Interviewer: What surface does this binder cover?

Designer: A hydrophobic, acid-rimmed helical face and neighbouring loops on a colicin D immunity protein domain-containing protein from Halobacteria. All structures and binding effects here are computed, not measured.

Interviewer: The target sequence is MNEEYVRKYTDLIREFVRGEVTATEFSTKYMNEFLDDDEIPDDEVFESLDYLFVEADAYCGPELRDDVIGGIGEAELEASATEVLEELNELLDENDR

The starting binder, a 73-residue minibinder, is MSEEEKKEIAIEILVAELAEIYKKFPLNLDLQEEFGDKFADLLYEITGNPLKTRQAVYKAKEIGFKKYEEENQ

Co-folded model of the target and the binder:
């Protein structure tokens, strides 16, 4: 597993989970990083990153949320980001052994 | 036509078909995800690459939403 590859994503996710960036800033940064990516990660890493990509894509600011079926808000995005951060950190810890 | 050219054409066709679906349902993210997942399965058969597959699905969304906006200015 390429730890530098995984850490570029965990660094972004951690900023959001710590409240250092807004949901809009996070979703934009995360999606742009994913869309510009050209490396094939391990299956478990990809599954976590892809899940969060789909969640970030579903994020709707409060202005649009009532008009969109299936959109998610900041609390839902933060919960998904937290789950993914934990999953990726566990994979990093397993790789260090 | 080379195998790589055939694959690129197949990807373009699938992206275009998915884009028309996204244009049709611009405010229904549940349906977008459902169709996106089904098309991802088809695209993966061609690309063999899960990242390129997700990127192609998102490209279809960009195309579809752009067409929707152009038709509803």
């Amino acid at each position: 597993m390429n730890e530098e590859y995984v850490r570029k994503y965990t660094d972004l996710i951690r900023e959001f989970v710590r409240g250092e960036v807004t949901a809009t800033e996070f979703s934009t940064k995360y999606m742009n990083e994913f869309l510009d990516d050209d490396e094939i990660p391990d299956d478990e890493v990809f599954e976590s990153l892809d899940y969060l990509f789909v969640e970030a894509d579903a994020y709707c600011g409060p202005e649009l949320r009532d008009d969109v079926i299936g959109g998610i808000g900041e609390a839902e995005l933060e919960a998904s980001a937290t789950e993914v951060l934990e999953e990726l950190n566990e994979l990093l810890d397993e790789n260090d052994r | 036509m080379s195998e790589e050219e055939k694959k690129e054409i197949a990807i373009e066709i699938l992206v275009a078909e998915l884009a028309e679906i996204y244009k049709k349902f611009p405010l229904n993210l549940d349906l977008q995800e459902e169709f996106g997942d089904k098309f991802a399965d088809l695209l993966y058969e061609i690309t063999g690459n899960p990242l390129k597959t997700r990127q192609a699905v998102y490209k279809a969304k960009e195309i579809g939403f752009k067409k929707y906006e152009e038709e509803n200015q």

How do they meet?

Designer: The binder's third helix lies across target Met31, Phe34, Leu35, Phe46 and Phe53, among several aspartates. Binder residues 27 to 29, running from a loop into the second helix, hold the target loop around Ile69. Each mutant is built on and compared with the incumbent, the best design so far.

Interviewer: Does Gln55→Lys sacrifice predicted binding strength?

Designer: No, predicted strength improves. In the third helix, glutamine hydrogen-bonds to the target backbone at Phe34, Leu35 and Asp37. Lysine gives up the Phe34 bond, still rests against Leu35, and adds a salt bridge to target Asp38. Positive charge probably suits this acidic loop. This mutant becomes the incumbent.

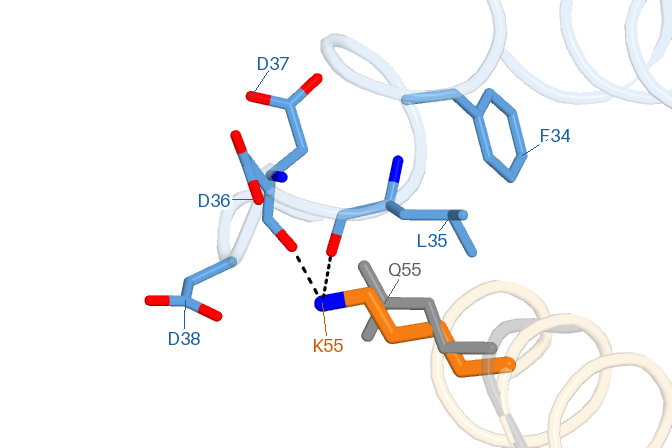
Gln55→Lys beside target Leu35, Asp37 and Asp38, with the old side chain gray, the new one orange and target residues blue. In every panel, a dashed line is a polar contact in that particular model; the description keeps to bonds found in a majority of the models.

Interviewer: Does the Leu27→Asn/Asn28→Asp mutant lose affinity for the target?

Designer: Yes, modelled affinity is lost. Both loop positions keep their hold on target Ile69, and Asn27 even reaches target Asp67, so the contacts don't explain the decline.

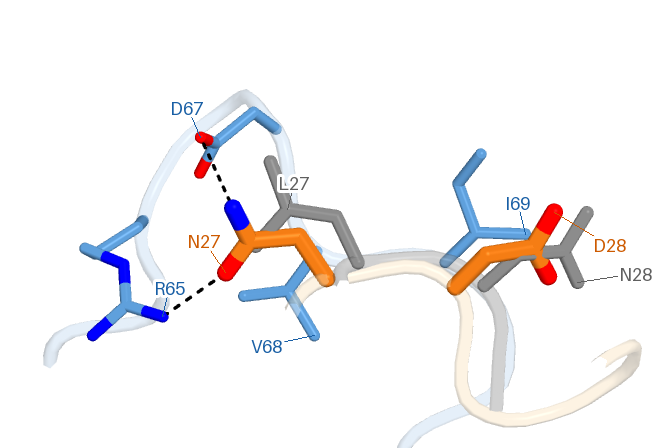
Leu27→Asn/Asn28→Asp near target Asp67, Val68 and Ile69.

Interviewer: Tighter or looser binding after Leu27→Asn alone?

Designer: Looser, by prediction, so this swap is costly without its partner. The backbone hydrogen bond to target Ile69 survives. Perhaps asparagine favors a different loop shape.

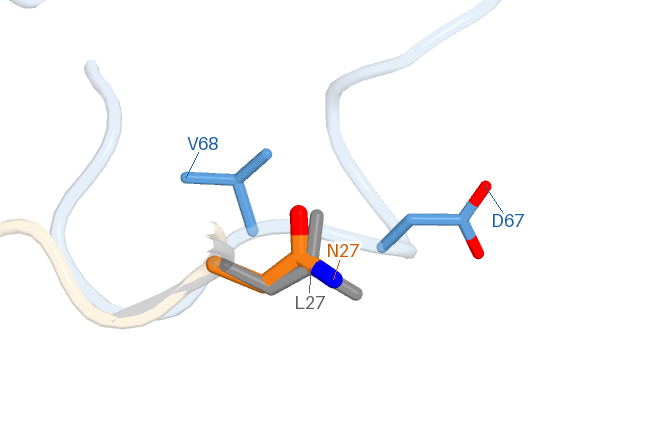
Leu27→Asn near target Asp67 and Val68.

Interviewer: Would Asn28→Asp/Asp30→Ile be a step backward for this binder?

Designer: No, the prediction is more like standing still. Asp28 stays against target Ile69. In the second helix, Ile30 settles onto target Ile69 and Gly70, which aspartate only grazed, while binder Tyr58 loses contact with target Asp57. The incumbent stays.

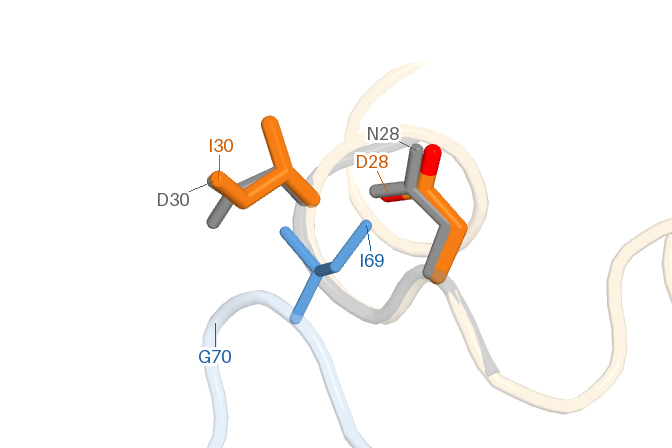
Asn28→Asp/Asp30→Ile beside target Ile69 and Gly70.

Interviewer: What's Asn28→Trp/Lys61→Ala likely to do to binding?

Designer: Likely diminish it greatly. Tryptophan still meets target Ile69, but alanine, in the third helix, cannot replace lysine's salt bridge and contact with target Asp57. Either the lost charge or the bulkier loop could be responsible.

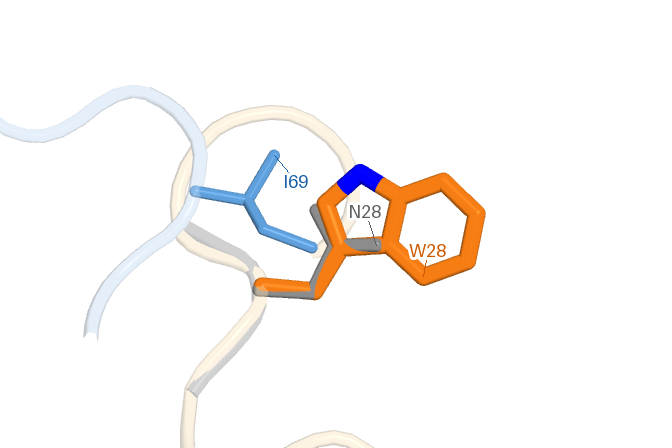
Asn28→Trp beside target Ile69.

Interviewer: Does Lys55→Glu/Tyr58→Arg sacrifice binding strength?

Designer: Yes, a great deal of predicted strength. Glu55 loses the hydrogen bonds to the target backbone and the Asp38 bridge, and is plausibly repelled by that acidic loop. Tyr58, one helical turn along, covered target Met31, Leu35, Phe53 and Asp57. Arginine forms a salt bridge with Asp57 but abandons Phe53. Neighbouring contacts shift too, and the blame can't be divided.

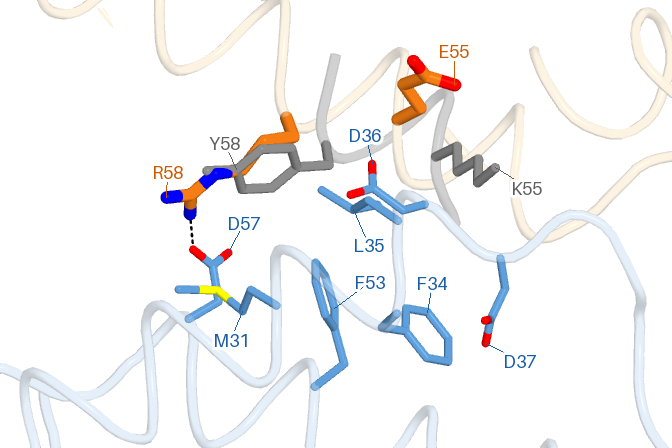
Lys55→Glu/Tyr58→Arg among target Met31, Leu35, Asp37, Phe53 and Asp57.

Interviewer: Does the Asp30→Ile mutant lose affinity?

Designer: No, computed affinity is preserved. Isoleucine again lies against target Ile69 and Gly70, where aspartate hardly reached. Extra contact evidently need not bring a gain, and the swap isn't kept.

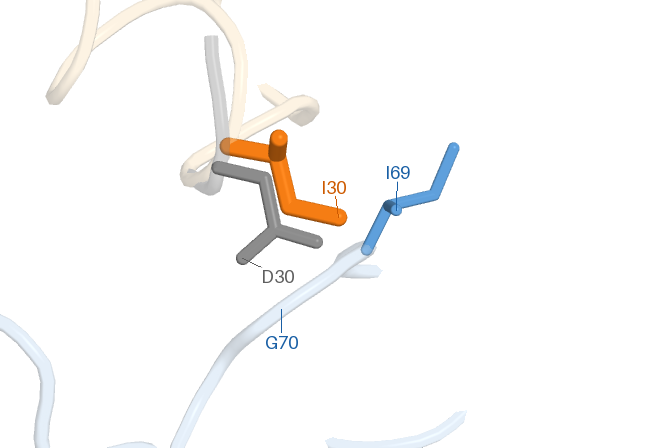
Asp30→Ile beside target Ile69 and Gly70.

Interviewer: Tighter or looser after Asn28→Met/Lys55→Leu?

Designer: Much looser, in the model. Methionine only brushes target Ile69. Leucine still touches target Leu35 but has no amino group for the backbone hydrogen bonds or the Asp38 bridge. Binder Tyr58 also slips off target Asp57. Both swaps may contribute.

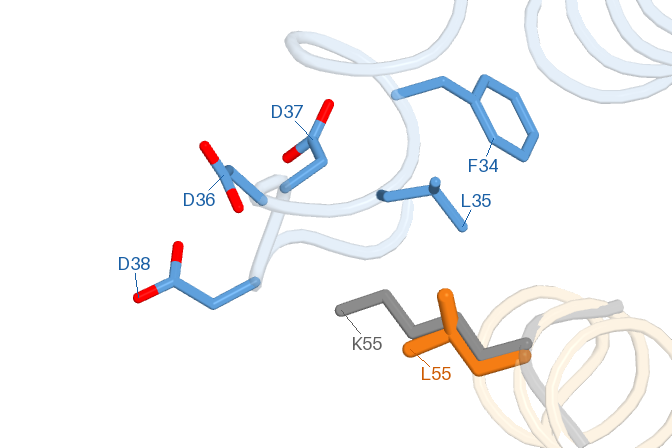
Lys55→Leu beside target Leu35, Asp37 and Asp38.

Interviewer: Would Asp30→His/Arg54→Ala be a step backward?

Designer: Yes, predicted binding worsens. Histidine adds contact with target Ile69 and Gly70. In the third helix, Arg54 lay against target Phe34 and Phe53 and formed a salt bridge with target Asp50. Alanine retains only Phe34, and binder residues 55, 58 and 61 each lose a contact. I suspect the missing arginine, though this pair doesn't isolate it.

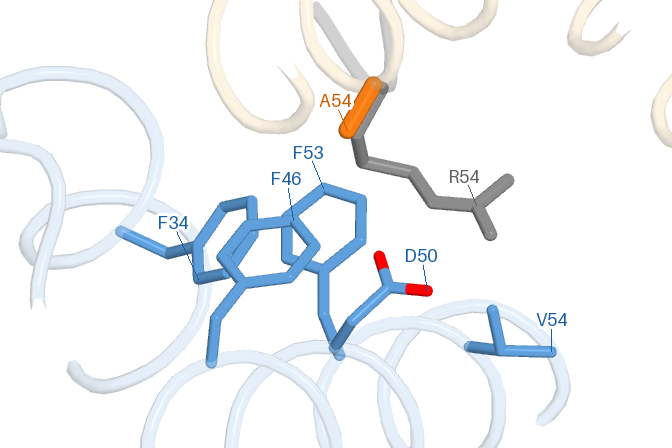
Arg54→Ala among target Phe34, Asp50 and Phe53.

Interviewer: What's Asp30→Pro/Leu51→Asp likely to do?

Designer: Likely diminish binding sharply. Leu51, early in the third helix, nestles among target Phe34, Asp37, Asp38 and Phe46. Aspartate keeps only Phe46 and brings negative charge to an oily, acid-edged site. Proline touches target Ile69 and Gly70 but may strain the second helix. Binder Asn28 also leaves Ile69, and Lys55 loses its bridge.

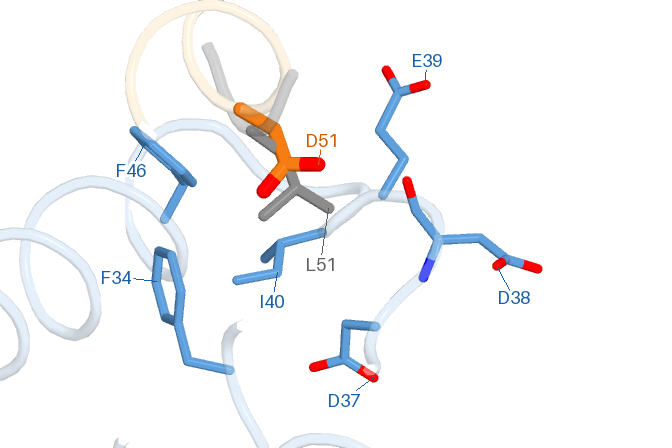
Leu51→Asp among target Phe34, Asp37, Asp38 and Phe46.

Interviewer: Does Asn28→Leu sacrifice binding strength?

Designer: Yes, predicted strength falls steeply. Both residues touch target Ile69, so the contacts offer no explanation. Asparagine and aspartate can adopt turn shapes that hydrophobic residues disfavor. That would fit Asp28 being tolerated alongside Ile30, and the poor showing of mutants with Trp28 or Met28.

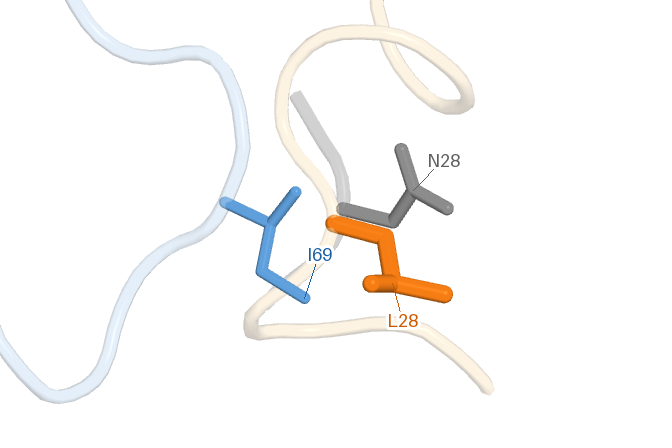
Asn28→Leu beside target Ile69.

Interviewer: Does the Arg54→Val/Tyr58→Pro mutant lose affinity?

Designer: Yes, the expected loss is large, and the binder's placement is too uncertain to read new contacts. The swaps remove the arginine that pairs with target Asp50 and the ring that covers target Met31, Leu35 and Phe53. Proline may also kink the third helix.

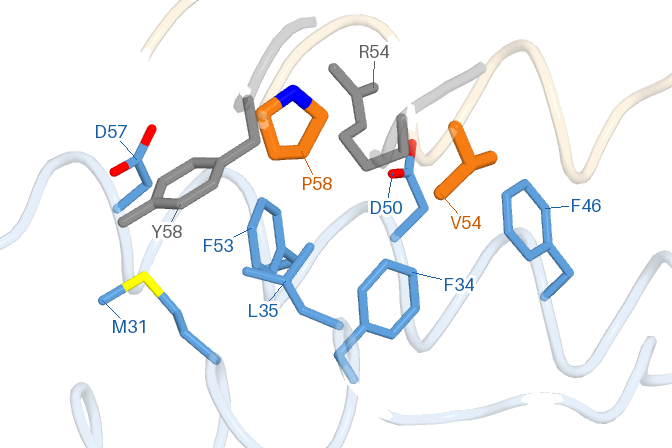
Arg54→Val/Tyr58→Pro with target Met31, Phe34, Leu35, Asp50 and Phe53.

Interviewer: Tighter or looser after Leu29→Ile/Asp30→Ile?

Designer: Tighter, by prediction. Like leucine, Ile29 sits against target Ala58, Val68 and Gly70 and keeps a backbone hydrogen bond to Ile69. Ile30 adds its contact with target Ile69 and Gly70. Since Asp30→Ile alone was neutral, I infer that Ile29 fits better, by itself or with its new neighbour. Both swaps join Lys55 in the new incumbent.

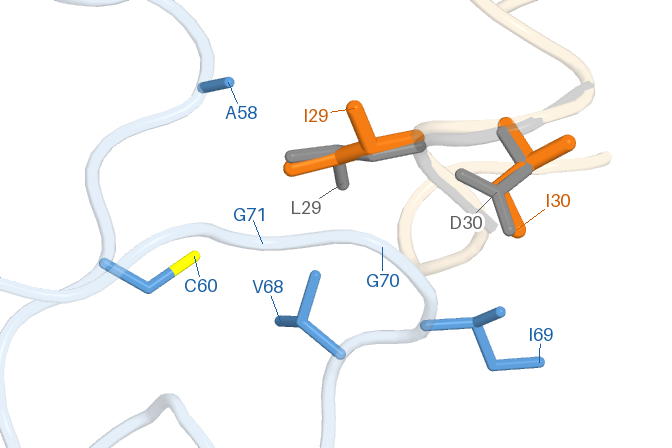
Leu29→Ile/Asp30→Ile against target Ala58, Val68, Ile69 and Gly70.

Interviewer: Would Leu27→Lys be a step backward?

Designer: No, modelled binding stands about still. Lysine keeps the backbone bond to target Ile69 and adds contact with Asp67, without a salt bridge. Its long side chain may stand in for leucine better than asparagine does. The incumbent keeps Leu27.

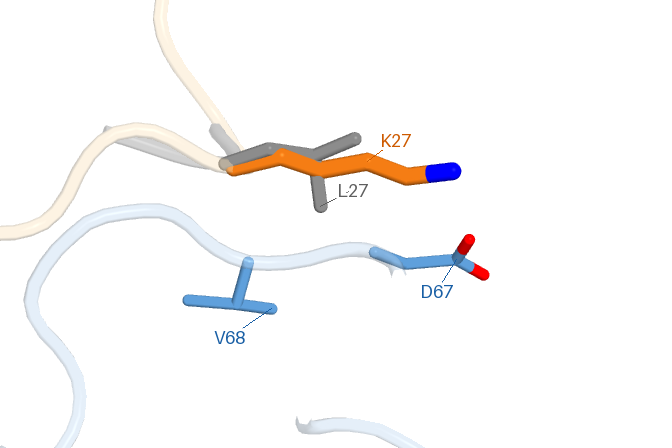
Leu27→Lys near target Asp67 and Val68.

Interviewer: What's Glu69→Ala likely to do to binding?

Designer: Likely nothing. This binder position lies far along the third helix, and neither side chain makes lasting contact with the target. Glutamate stays.

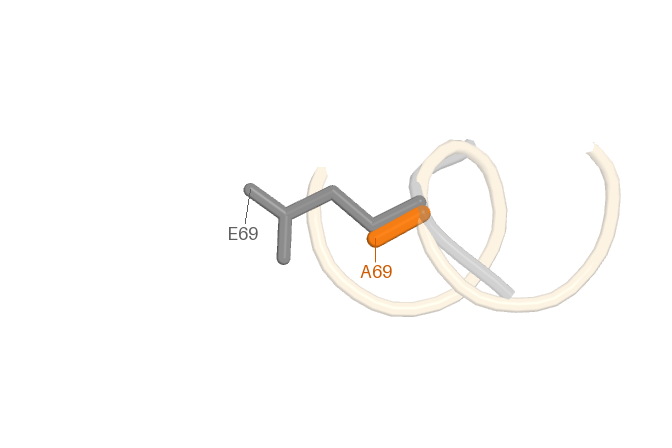
Glu69→Ala, with no target residue close enough to draw.

Interviewer: Does Arg54→Leu sacrifice binding strength?

Designer: Yes, the predicted sacrifice is large. Leucine still meets target Phe34 and Phe53 but cannot pair with Asp50. Binder Leu51 also loses target Phe34, while Tyr58 and Lys61 ease away from target Asp57. Arginine's salt bridge may help seat the whole helix.

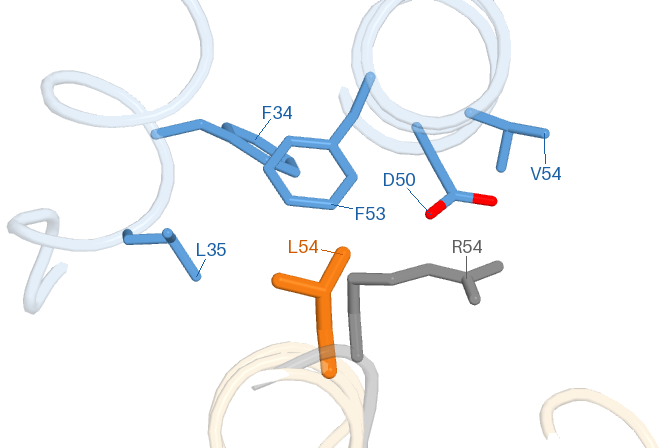
Arg54→Leu among target Phe34, Asp50 and Phe53.

Interviewer: Does the Pro50→Asp mutant lose affinity?

Designer: Yes, computed affinity is lost, although both residues touch target Phe46 from the start of the third helix. Proline's rigid, nonpolar ring probably suits that aromatic neighbour better than a charge does.

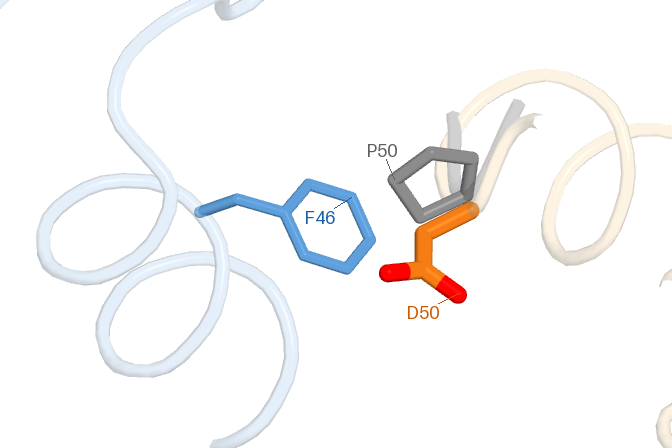
Pro50→Asp beside target Phe46.

Interviewer: Tighter or looser after Leu27→Asn/Ile29→Leu?

Designer: Predicted to be looser. The backbone bonds to target Ile69 persist, and Leu29 meets the same target residues as isoleucine, so the contacts give no reason. Leu27→Asn was already unfavorable alone, which leaves the cost of reverting position 29 unsettled.

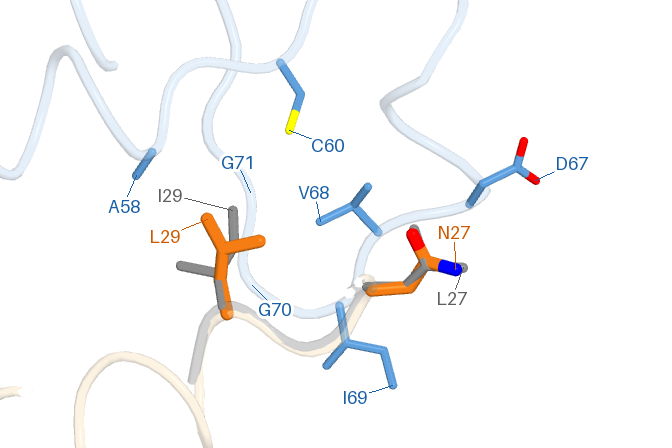
Leu27→Asn/Ile29→Leu near target Ala58, Asp67, Val68, Ile69 and Gly70.

Interviewer: Would Tyr58→Leu be a step backward?

Designer: Yes, predicted binding worsens greatly. Leucine retains target Leu35 and Phe53 but loses Met31 and Asp57, and binder Lys61 sits less closely against Asp57. The patch seems to need tyrosine's breadth as well as its hydrophobicity.

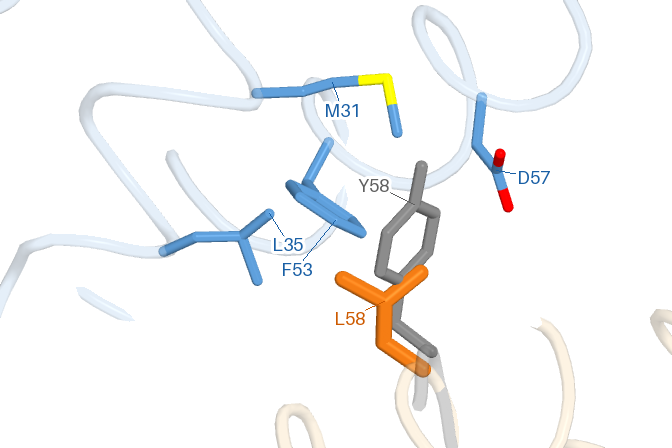
Tyr58→Leu among target Met31, Leu35, Phe53 and Asp57.

Interviewer: Which design comes out best overall?

Designer: The one carrying Leu29→Ile/Asp30→Ile/Gln55→Lys. It is predicted to bind far better than the start, with a confidently modelled interface. In that model, Lys55 keeps its hydrogen bonds to the target backbone, but the Asp38 bridge is absent.

Its sequence is MSEEEKKEIAIEILVAELAEIYKKFPLNIILQEEFGDKFADLLYEITGNPLKTRKAVYKAKEIGFKKYEEENQ

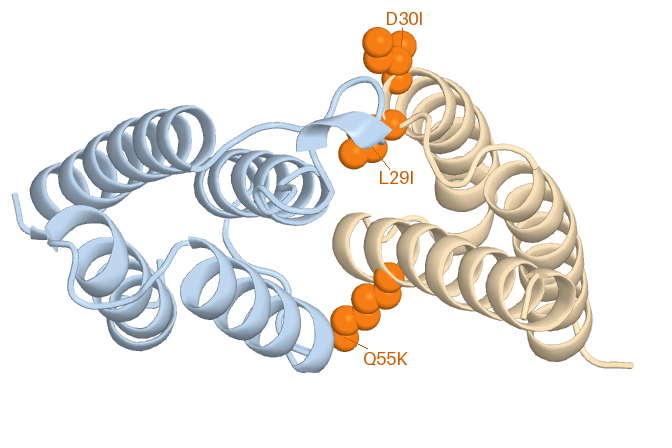
The final complex, with the target pale blue, the binder pale orange and side chains that differ from the start shown as orange spheres.

Interviewer: So what does this target want from a binder?

Designer: On the third helix, the predictions favor nonpolar Pro50 and Leu51 by target Phe46, and a broad aromatic Tyr58 over target Met31, Leu35 and Phe53. Around these they favor positive charges: Arg54 for target Asp50, Lys55 for the acidic loop and, less certainly, Lys61 for target Asp57.

At the target's Ile69 loop, they favor backbone hydrogen bonds from binder positions 27 and 29, leucine or lysine at 27, a small polar residue at 28, and isoleucines together at 29 and 30.

They argue against asparagine at 27, bulky hydrophobic residues at 28, and leucine at 54 or 58. Acids at 50 and, judging from paired swaps, at 51 and 55 also look unfavorable, as may proline in the middle of the third helix.